# Side-chain preferences at a nanobody interface with a DUF2185 protein

The target is a DUF2185 domain-containing protein from Bacteroidota.

Target sequence: MSKQFKENLDTAVFTSNYIMKENYPVVYVVHHEDGTWDFWGEQIIDESEIIVVSLRQILDIDPTILELNDLPVAFTAMRKSREDPWMVASKN

Starting nanobody, numbered sequentially along the chain: QVQLVESGGGLVQPGGSLRLSCAASGFTFTNYRMNWYRQVPGQGLEWVTSIFGKGAANYADSVKGRFTVSRDNPKSTVSLQMNSLKPEDTGVYYCMATESFRGVDSHWGQGTQVTVSS

Every structure and every change in binding described here comes from prediction, and none has been measured.

## The CDR3 and CDR2 loops

The starting design serves as the reference until a candidate surpasses it. The first candidate, F101D+R102E+D105P, alters CDR3, where Phe101 rests on the target's Trp40, Ile45 and Ile50, Arg102 lies against its Tyr28, and Asp105 forms a salt bridge with its Lys91. According to the prediction, this variant binds far worse than the reference. No reliable complex emerges. New carboxylates may be poorly suited to a largely nonpolar surface, though proline could also distort the loop.

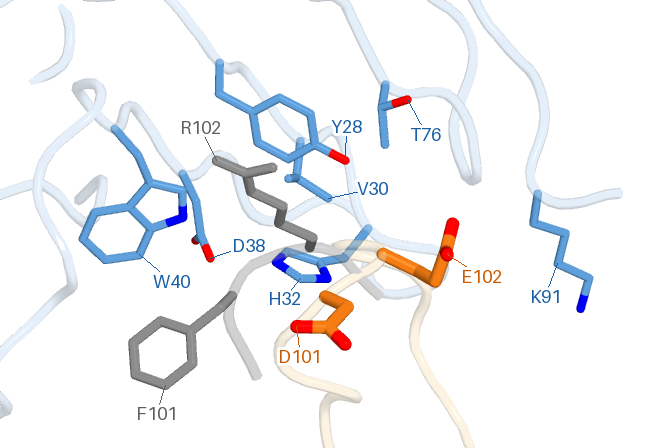
F101D and R102E overlaid on the earlier pose near target Tyr28 and Trp40, with old side chains gray, new ones orange and target residues blue. Only one of the repeated predictions is pictured each time, with dashes for its possible hydrogen bonds; the text follows the consensus of the predictions, so the two can differ.

S50G+F101L+R102L replaces the same Phe101 and Arg102, together with CDR2's Ser50, which touches the target's Phe14. Predicted recognition is much poorer than in the reference, and the binder's position is uncertain. Hydrophobicity at 101 and 102 does not appear sufficient, at least when Ser50 also loses its side chain.

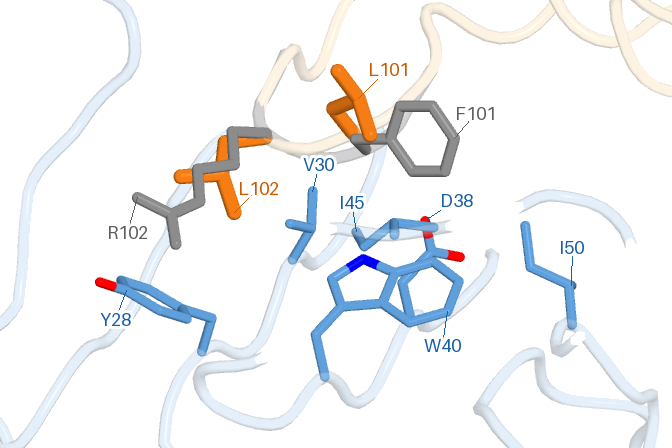
F101L and R102L beside target Tyr28, Trp40, Ile45 and Ile50.

F52R+V104N+S106Y spans both loops. Phe52 contacts the target's Phe14, Glu47 and Ile50, Val104 its Ala74 and Lys91, and Ser106 hydrogen-bonds to its Glu33 and Asp34. Introducing these swaps sharply decreases computed affinity and leaves no trustworthy pose. Polar groups at nonpolar positions and a bulky ring in place of serine are all plausible causes.

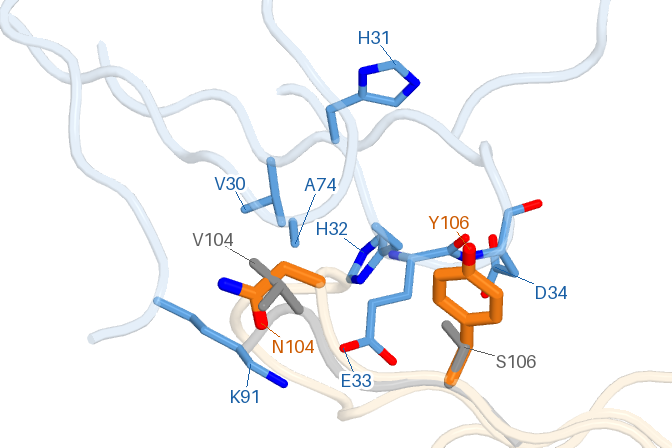
V104N and S106Y overlaid on the earlier pose near target Glu33, Asp34, Ala74 and Lys91.

S50D+G55S+T98P changes Ser50, against the target's Phe14, Gly55, whose backbone bonds to the target's Glu47, and Thr98, which touches target His32 and bonds to Asp34. Predicted affinity sinks far below the reference, without a convincing pose. Proline lacks threonine's hydroxyl and aspartate places charge near an aromatic ring, but the contributions cannot be separated.

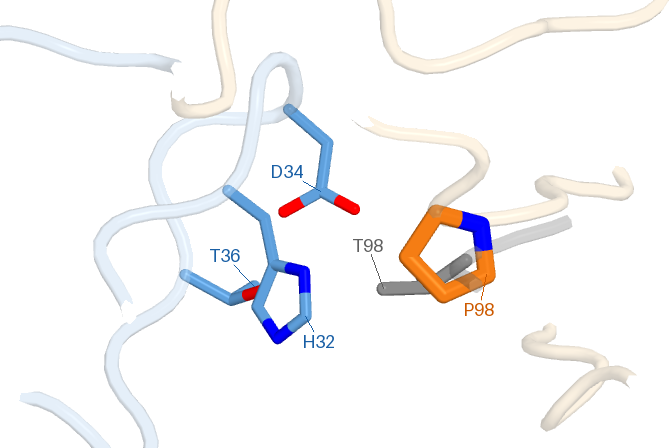
T98P overlaid on the earlier pose beside target His32, Asp34 and Thr36.

F52L+V104A+D105E shrinks the binder residues that meet the target's Phe14 and Ala74 and lengthens the partner of its Lys91. The modelled affinity is greatly diminished, and no dependable arrangement is found. Although each swap preserves chemical class, the result suggests that size and shape also matter.

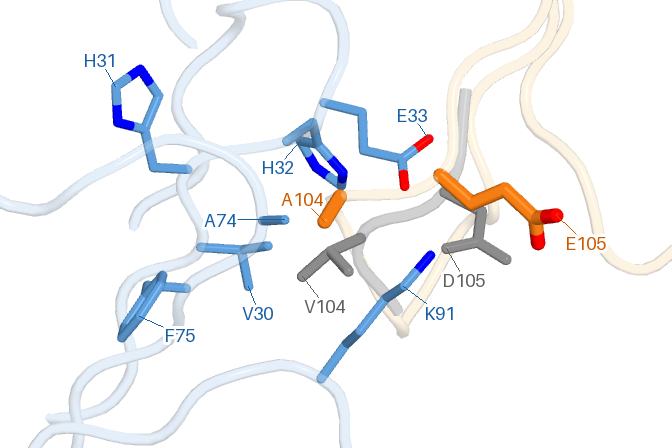
V104A and D105E overlaid on the earlier pose near target Glu33, Ala74 and Lys91.

## The target's acidic residues and their surroundings

D105N neutralizes a binder aspartate that pairs with the target's Lys91 but also sits near its like-charged Glu33. With this swap, predicted affinity holds about steady, and the reference is kept. Asn105 only grazes Glu33 and makes no salt bridge, so the lost attraction and the relieved repulsion may roughly cancel.

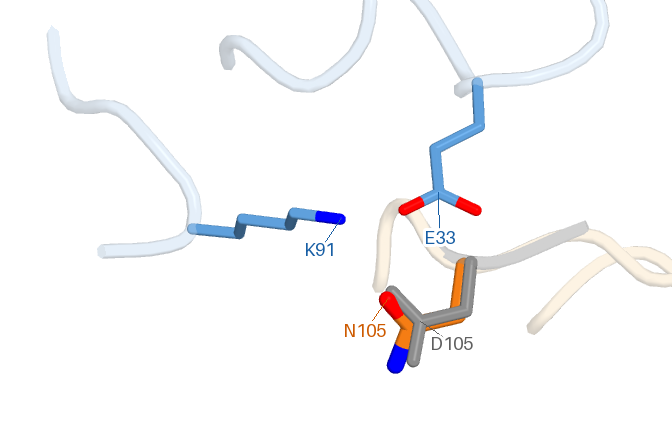
D105N with target Glu33 and Lys91.

G55N adds a side chain in CDR2, where the backbone from Gly53 to Ala56 hydrogen-bonds to the target's Glu47. The prediction has this variant binding far worse than the reference. It cannot be placed with confidence, and one inference is that the loop needs glycine's compactness or backbone freedom to wrap around the glutamate.

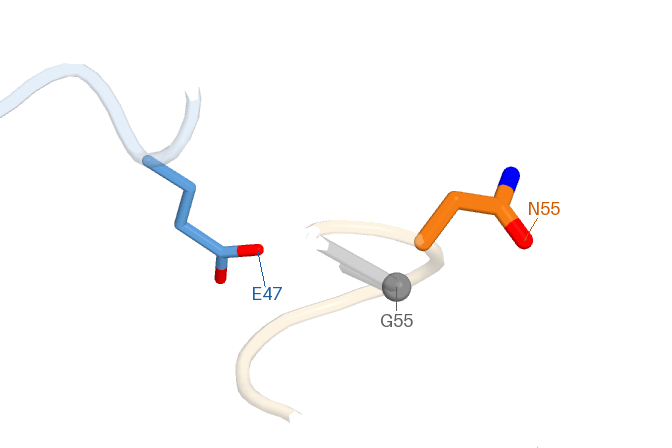
G55N overlaid on the earlier pose beside target Glu47.

V104I enlarges the CDR3 valine that touches the target's Ala74 and Lys91 and bonds backbone to backbone with its Glu33. Recognition is predicted to be poorer than in the reference. Ile104 retains these contacts and reaches target Val30, but binder Arg33 loses its bond to target Thr36, and Ser106 loses part of its hold on target Glu33 and Asp34. The extra bulk seems to displace interactions elsewhere.

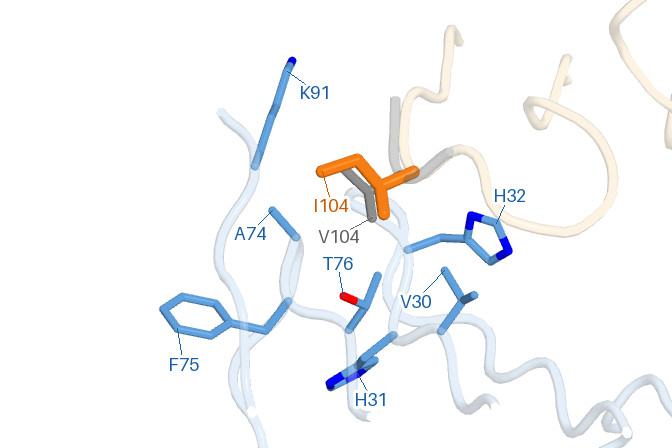
V104I among target Val30, Ala74 and Lys91.

M96L+F101I+S106T alters Met96 and Ser106, both against the target's Asp34, and Phe101 on its Trp40 patch. Introducing the set greatly decreases predicted affinity, with no credible pose. All the new side chains are branched and might fit poorly, but none can be singled out.

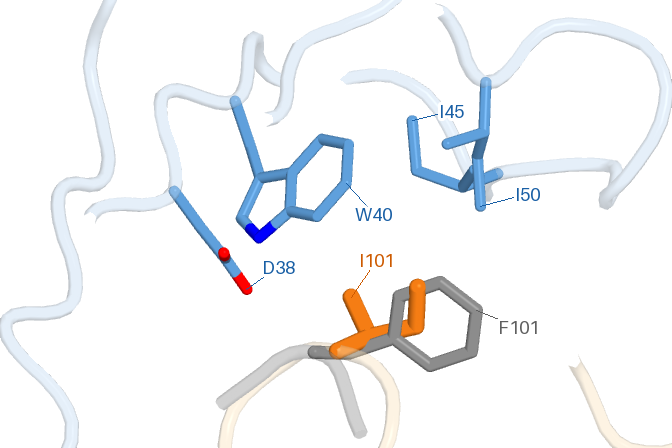
F101I near target Trp40, Ile45 and Ile50.

S106N changes only the binder serine, which bonds to the target's Glu33 and to both the backbone and side chain of its Asp34. Computed affinity falls far below the reference, and the binding mode is unresolved. Since asparagine can also donate hydrogen bonds, the site probably depends on the short reach and small volume of serine.

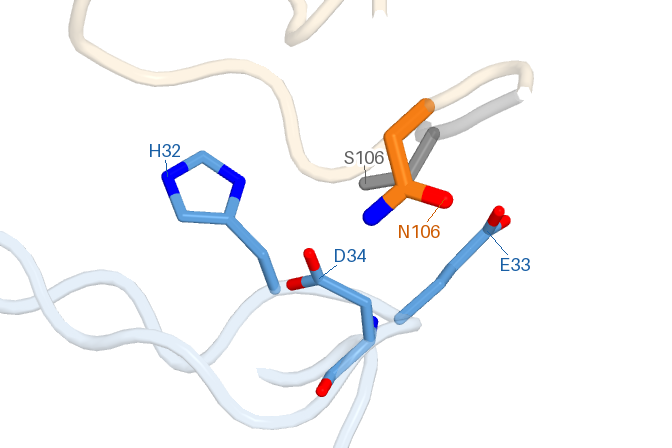
S106N beside target His32, Glu33 and Asp34.

## The CDR1 arginine

Binder Arg33 lies on the target's Phe14, hydrogen-bonds to its Thr36 and forms a salt bridge with its Asp38. R33L+M96Q+F101P replaces it along with Met96, next to target Asp34, and Phe101, next to target Trp40. Predicted affinity is severely diminished, and no reliable pose results. Leucine cannot reproduce arginine's polar bonds, although a proline in CDR3 could be just as disruptive.

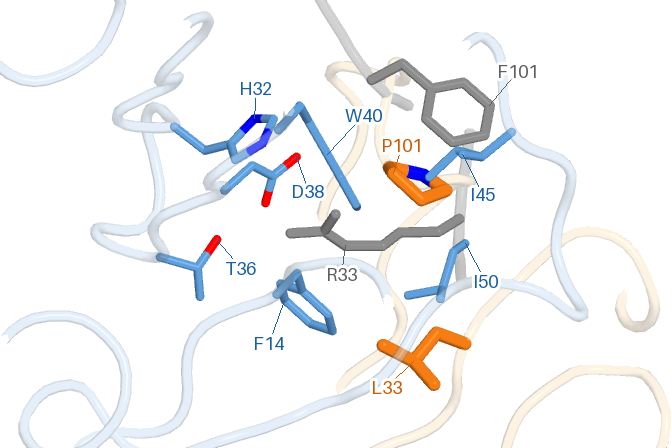
R33L and F101P near target Phe14, Thr36, Asp38 and Trp40.

R33Y+G53R+S106M replaces that arginine, Gly53 beside the target's Glu47, and Ser106 beside its Asp34. Here the modelled affinity falls steeply, and the complex is again ill-defined. The loss of serine may suffice, given S106N, and an arginine introduced near Glu47 does not rescue the combination.

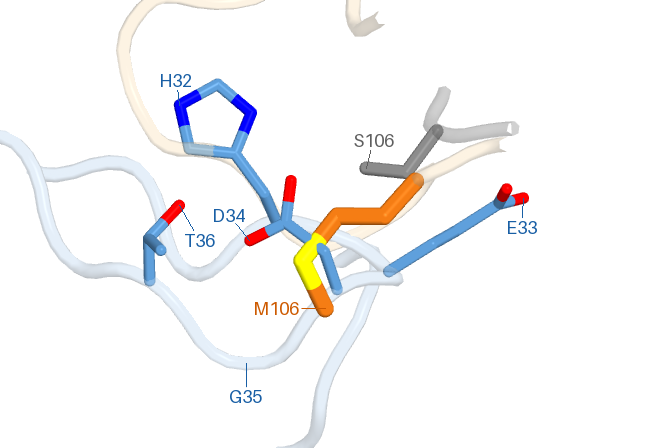
S106M overlaid on the earlier pose near target Glu33 and Asp34.

## The surface around target Phe14 and Trp40

F52W expands the CDR2 ring that contacts the target's Phe14, Glu47 and Ile50. According to the prediction, the variant binds better, and it becomes the reference. Trp52 keeps those partners and also reaches target Trp40, while binder Arg102 gains a backbone hydrogen bond to target Tyr28. The larger indole probably fills space between the target's aromatic residues.

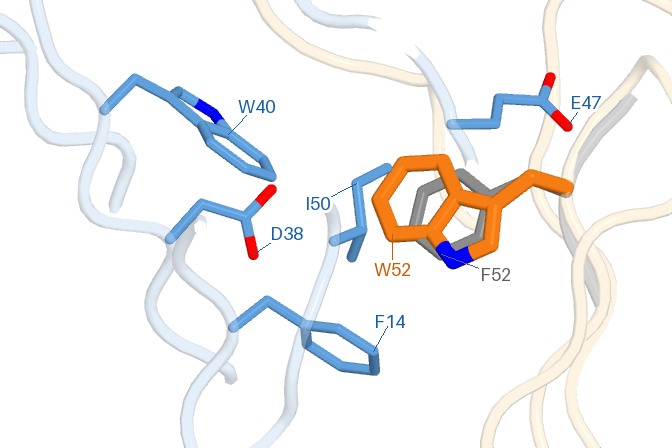
F52W among target Phe14, Trp40, Glu47 and Ile50.

F101M, made on this Trp52 background, exchanges the ring on the target's Trp40, Ile45 and Ile50 for a flexible chain. Predicted recognition is poorer than in the reference. Met101 still meets Trp40 and Ile45 but misses Ile50, and the bond from binder Arg102 to target Tyr28 disappears. A rigid ring may support this stretch of CDR3 better.

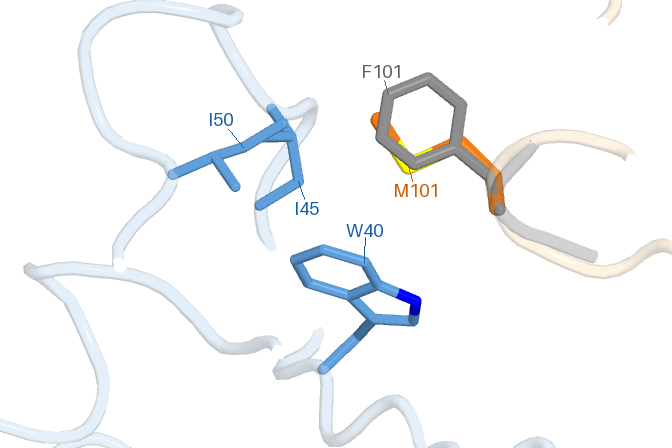
F101M with target Trp40, Ile45 and Ile50.

A56S adds a hydroxyl to a CDR2 residue that touches the target's Glu47 and bonds to it through the backbone. The swap leaves computed affinity essentially unchanged and is not adopted. Ser56 makes an additional hydrogen bond to Glu47, whose benefit may be offset by the cost of displacing water.

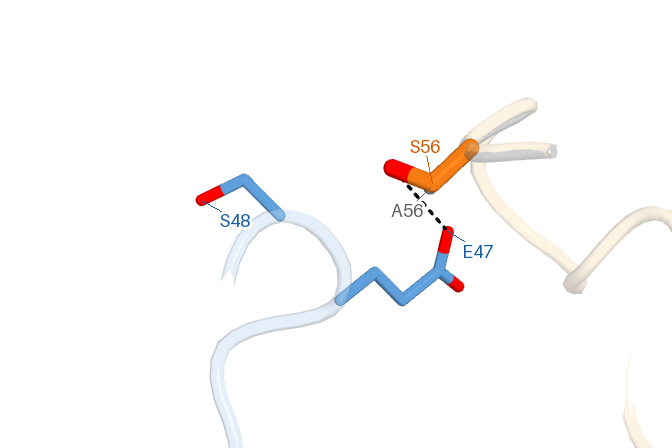
A56S beside target Glu47 and Ser48.

R33S+T98I+F101I replaces the binder's partners for target Asp38, Asp34 and Trp40, respectively. Predicted affinity drops far below the reference, and no pose is well supported. The swaps remove a positive charge, a hydroxyl and a ring together, so any of these could be responsible.

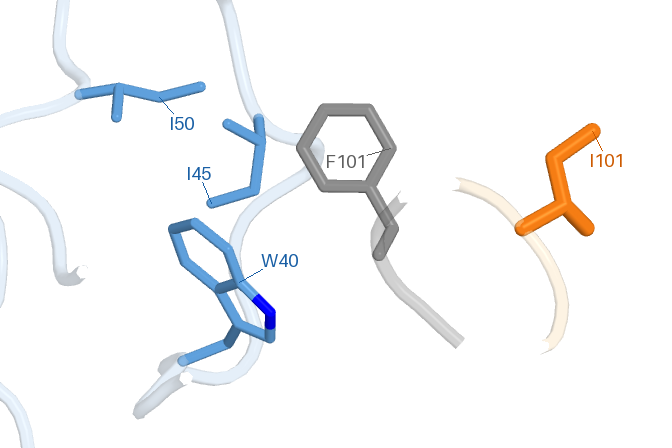
F101I overlaid on the earlier pose near target Trp40, Ile45 and Ile50.

W52F+R102F+D105P reverts the tryptophan that reaches the target's Trp40, replaces the arginine on its Tyr28 and removes the aspartate near its Lys91. Modelled affinity is greatly diminished, with no secure placement. Reversion presumably forfeits the earlier gain, and proline may strain the backbone beside binder Val104 and Ser106. The separate effect of R102F is unknown.

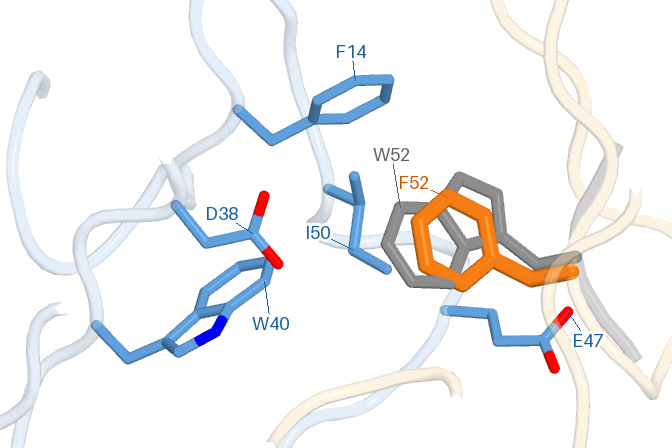
W52F among target Phe14, Trp40, Glu47 and Ile50.

N58H+F101Y+R102F changes CDR2's Asn58, which touches the target's Val52 and bonds to the backbone of its Ile50, plus Phe101 and Arg102 on its Trp40 and Tyr28. With these swaps predicted affinity rises, and all are carried into the new reference.

His58 keeps the asparagine's contacts and adds packing on target Phe14 and Ile50, while binder Trp47 trades target Phe14 for Ala12. Tyr101 retains target Ile45 and gives up its other packing, but makes a backbone hydrogen bond to Trp40. Phe102 lacks the bond to target Tyr28 yet covers Tyr28, Trp40 and Ile45. Broader aromatic coverage is a plausible explanation, though the gain belongs to the combination.

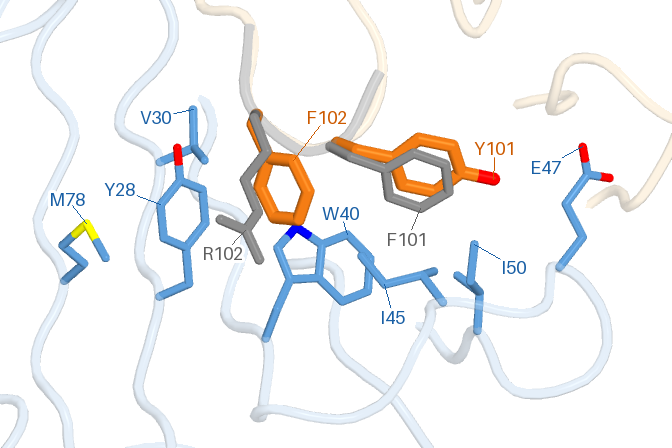
F101Y and R102F near target Tyr28, Trp40, Ile45 and Ile50.

## The site at target Ala74 and Lys91

V104A trims the binder valine that rests on the target's Ala74 and Lys91 and pairs with the backbone of its Glu33. This variant is predicted to bind far worse than the reference. Ala104 keeps the backbone bond and Ala74 but loses Lys91, against which binder Asp105 now packs. Taken with V104I, this suggests a site that alanine underfills and isoleucine crowds.

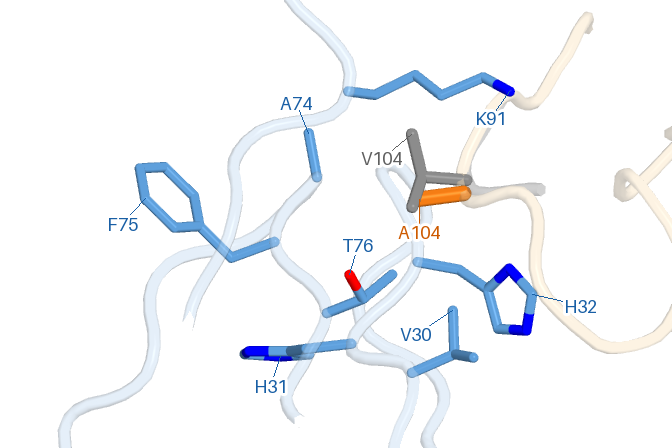
V104A among target Val30, Ala74 and Lys91.

## What the target asks of a binder

The best design carries F52W+N58H+F101Y+R102F. It is predicted to bind far better than the starting nanobody, with moderate confidence in the modelled interface.

Final sequence: QVQLVESGGGLVQPGGSLRLSCAASGFTFTNYRMNWYRQVPGQGLEWVTSIWGKGAAHYADSVKGRFTVSRDNPKSTVSLQMNSLKPEDTGVYYCMATESYFGVDSHWGQGTQVTVSS

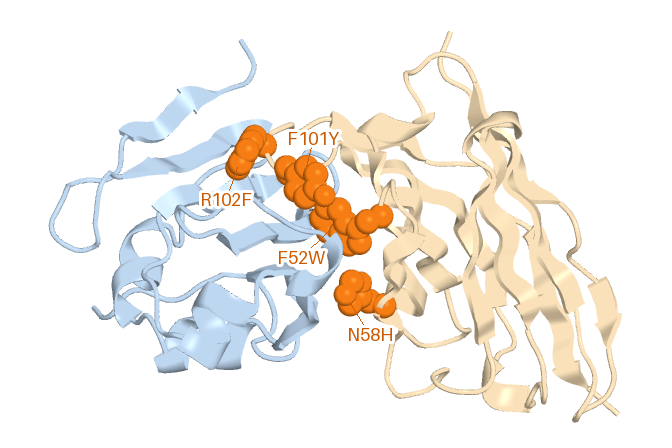
The final complex, with the target pale blue, the binder pale orange and side chains that differ from the start as orange spheres.

The predictions favor aromatic side chains over the surface formed by the target's Phe14, Tyr28, Trp40, Ile45 and Ile50. Tryptophan at binder position 52 has the most direct support, while His58, Tyr101 and Phe102 are supported as a group. Every candidate without a ring at 101 fares worse, although only methionine is tested alone.

Elsewhere the predictions favor a close fit, with glycine at binder position 55 beside target Glu47, valine at 104 against target Ala74 and Lys91, and serine at 106 against target Glu33 and Asp34. Binder Arg33 and Thr98 supply polar partners for target Asp38 and Asp34 and appear worth keeping, though they are changed only in combinations. Position 56 tolerates serine and position 105 tolerates asparagine, and the final model lacks the salt bridge between binder Asp105 and target Lys91.

The clearest changes to avoid are added bulk at binder positions 55 and 106 and resizing at 104. Prolines in CDR3 and acidic groups facing the nonpolar surface are also suspect, on the weaker evidence of combined swaps. An added contact does not by itself imply better predicted binding, since its value seems to depend on preserving the interactions around it.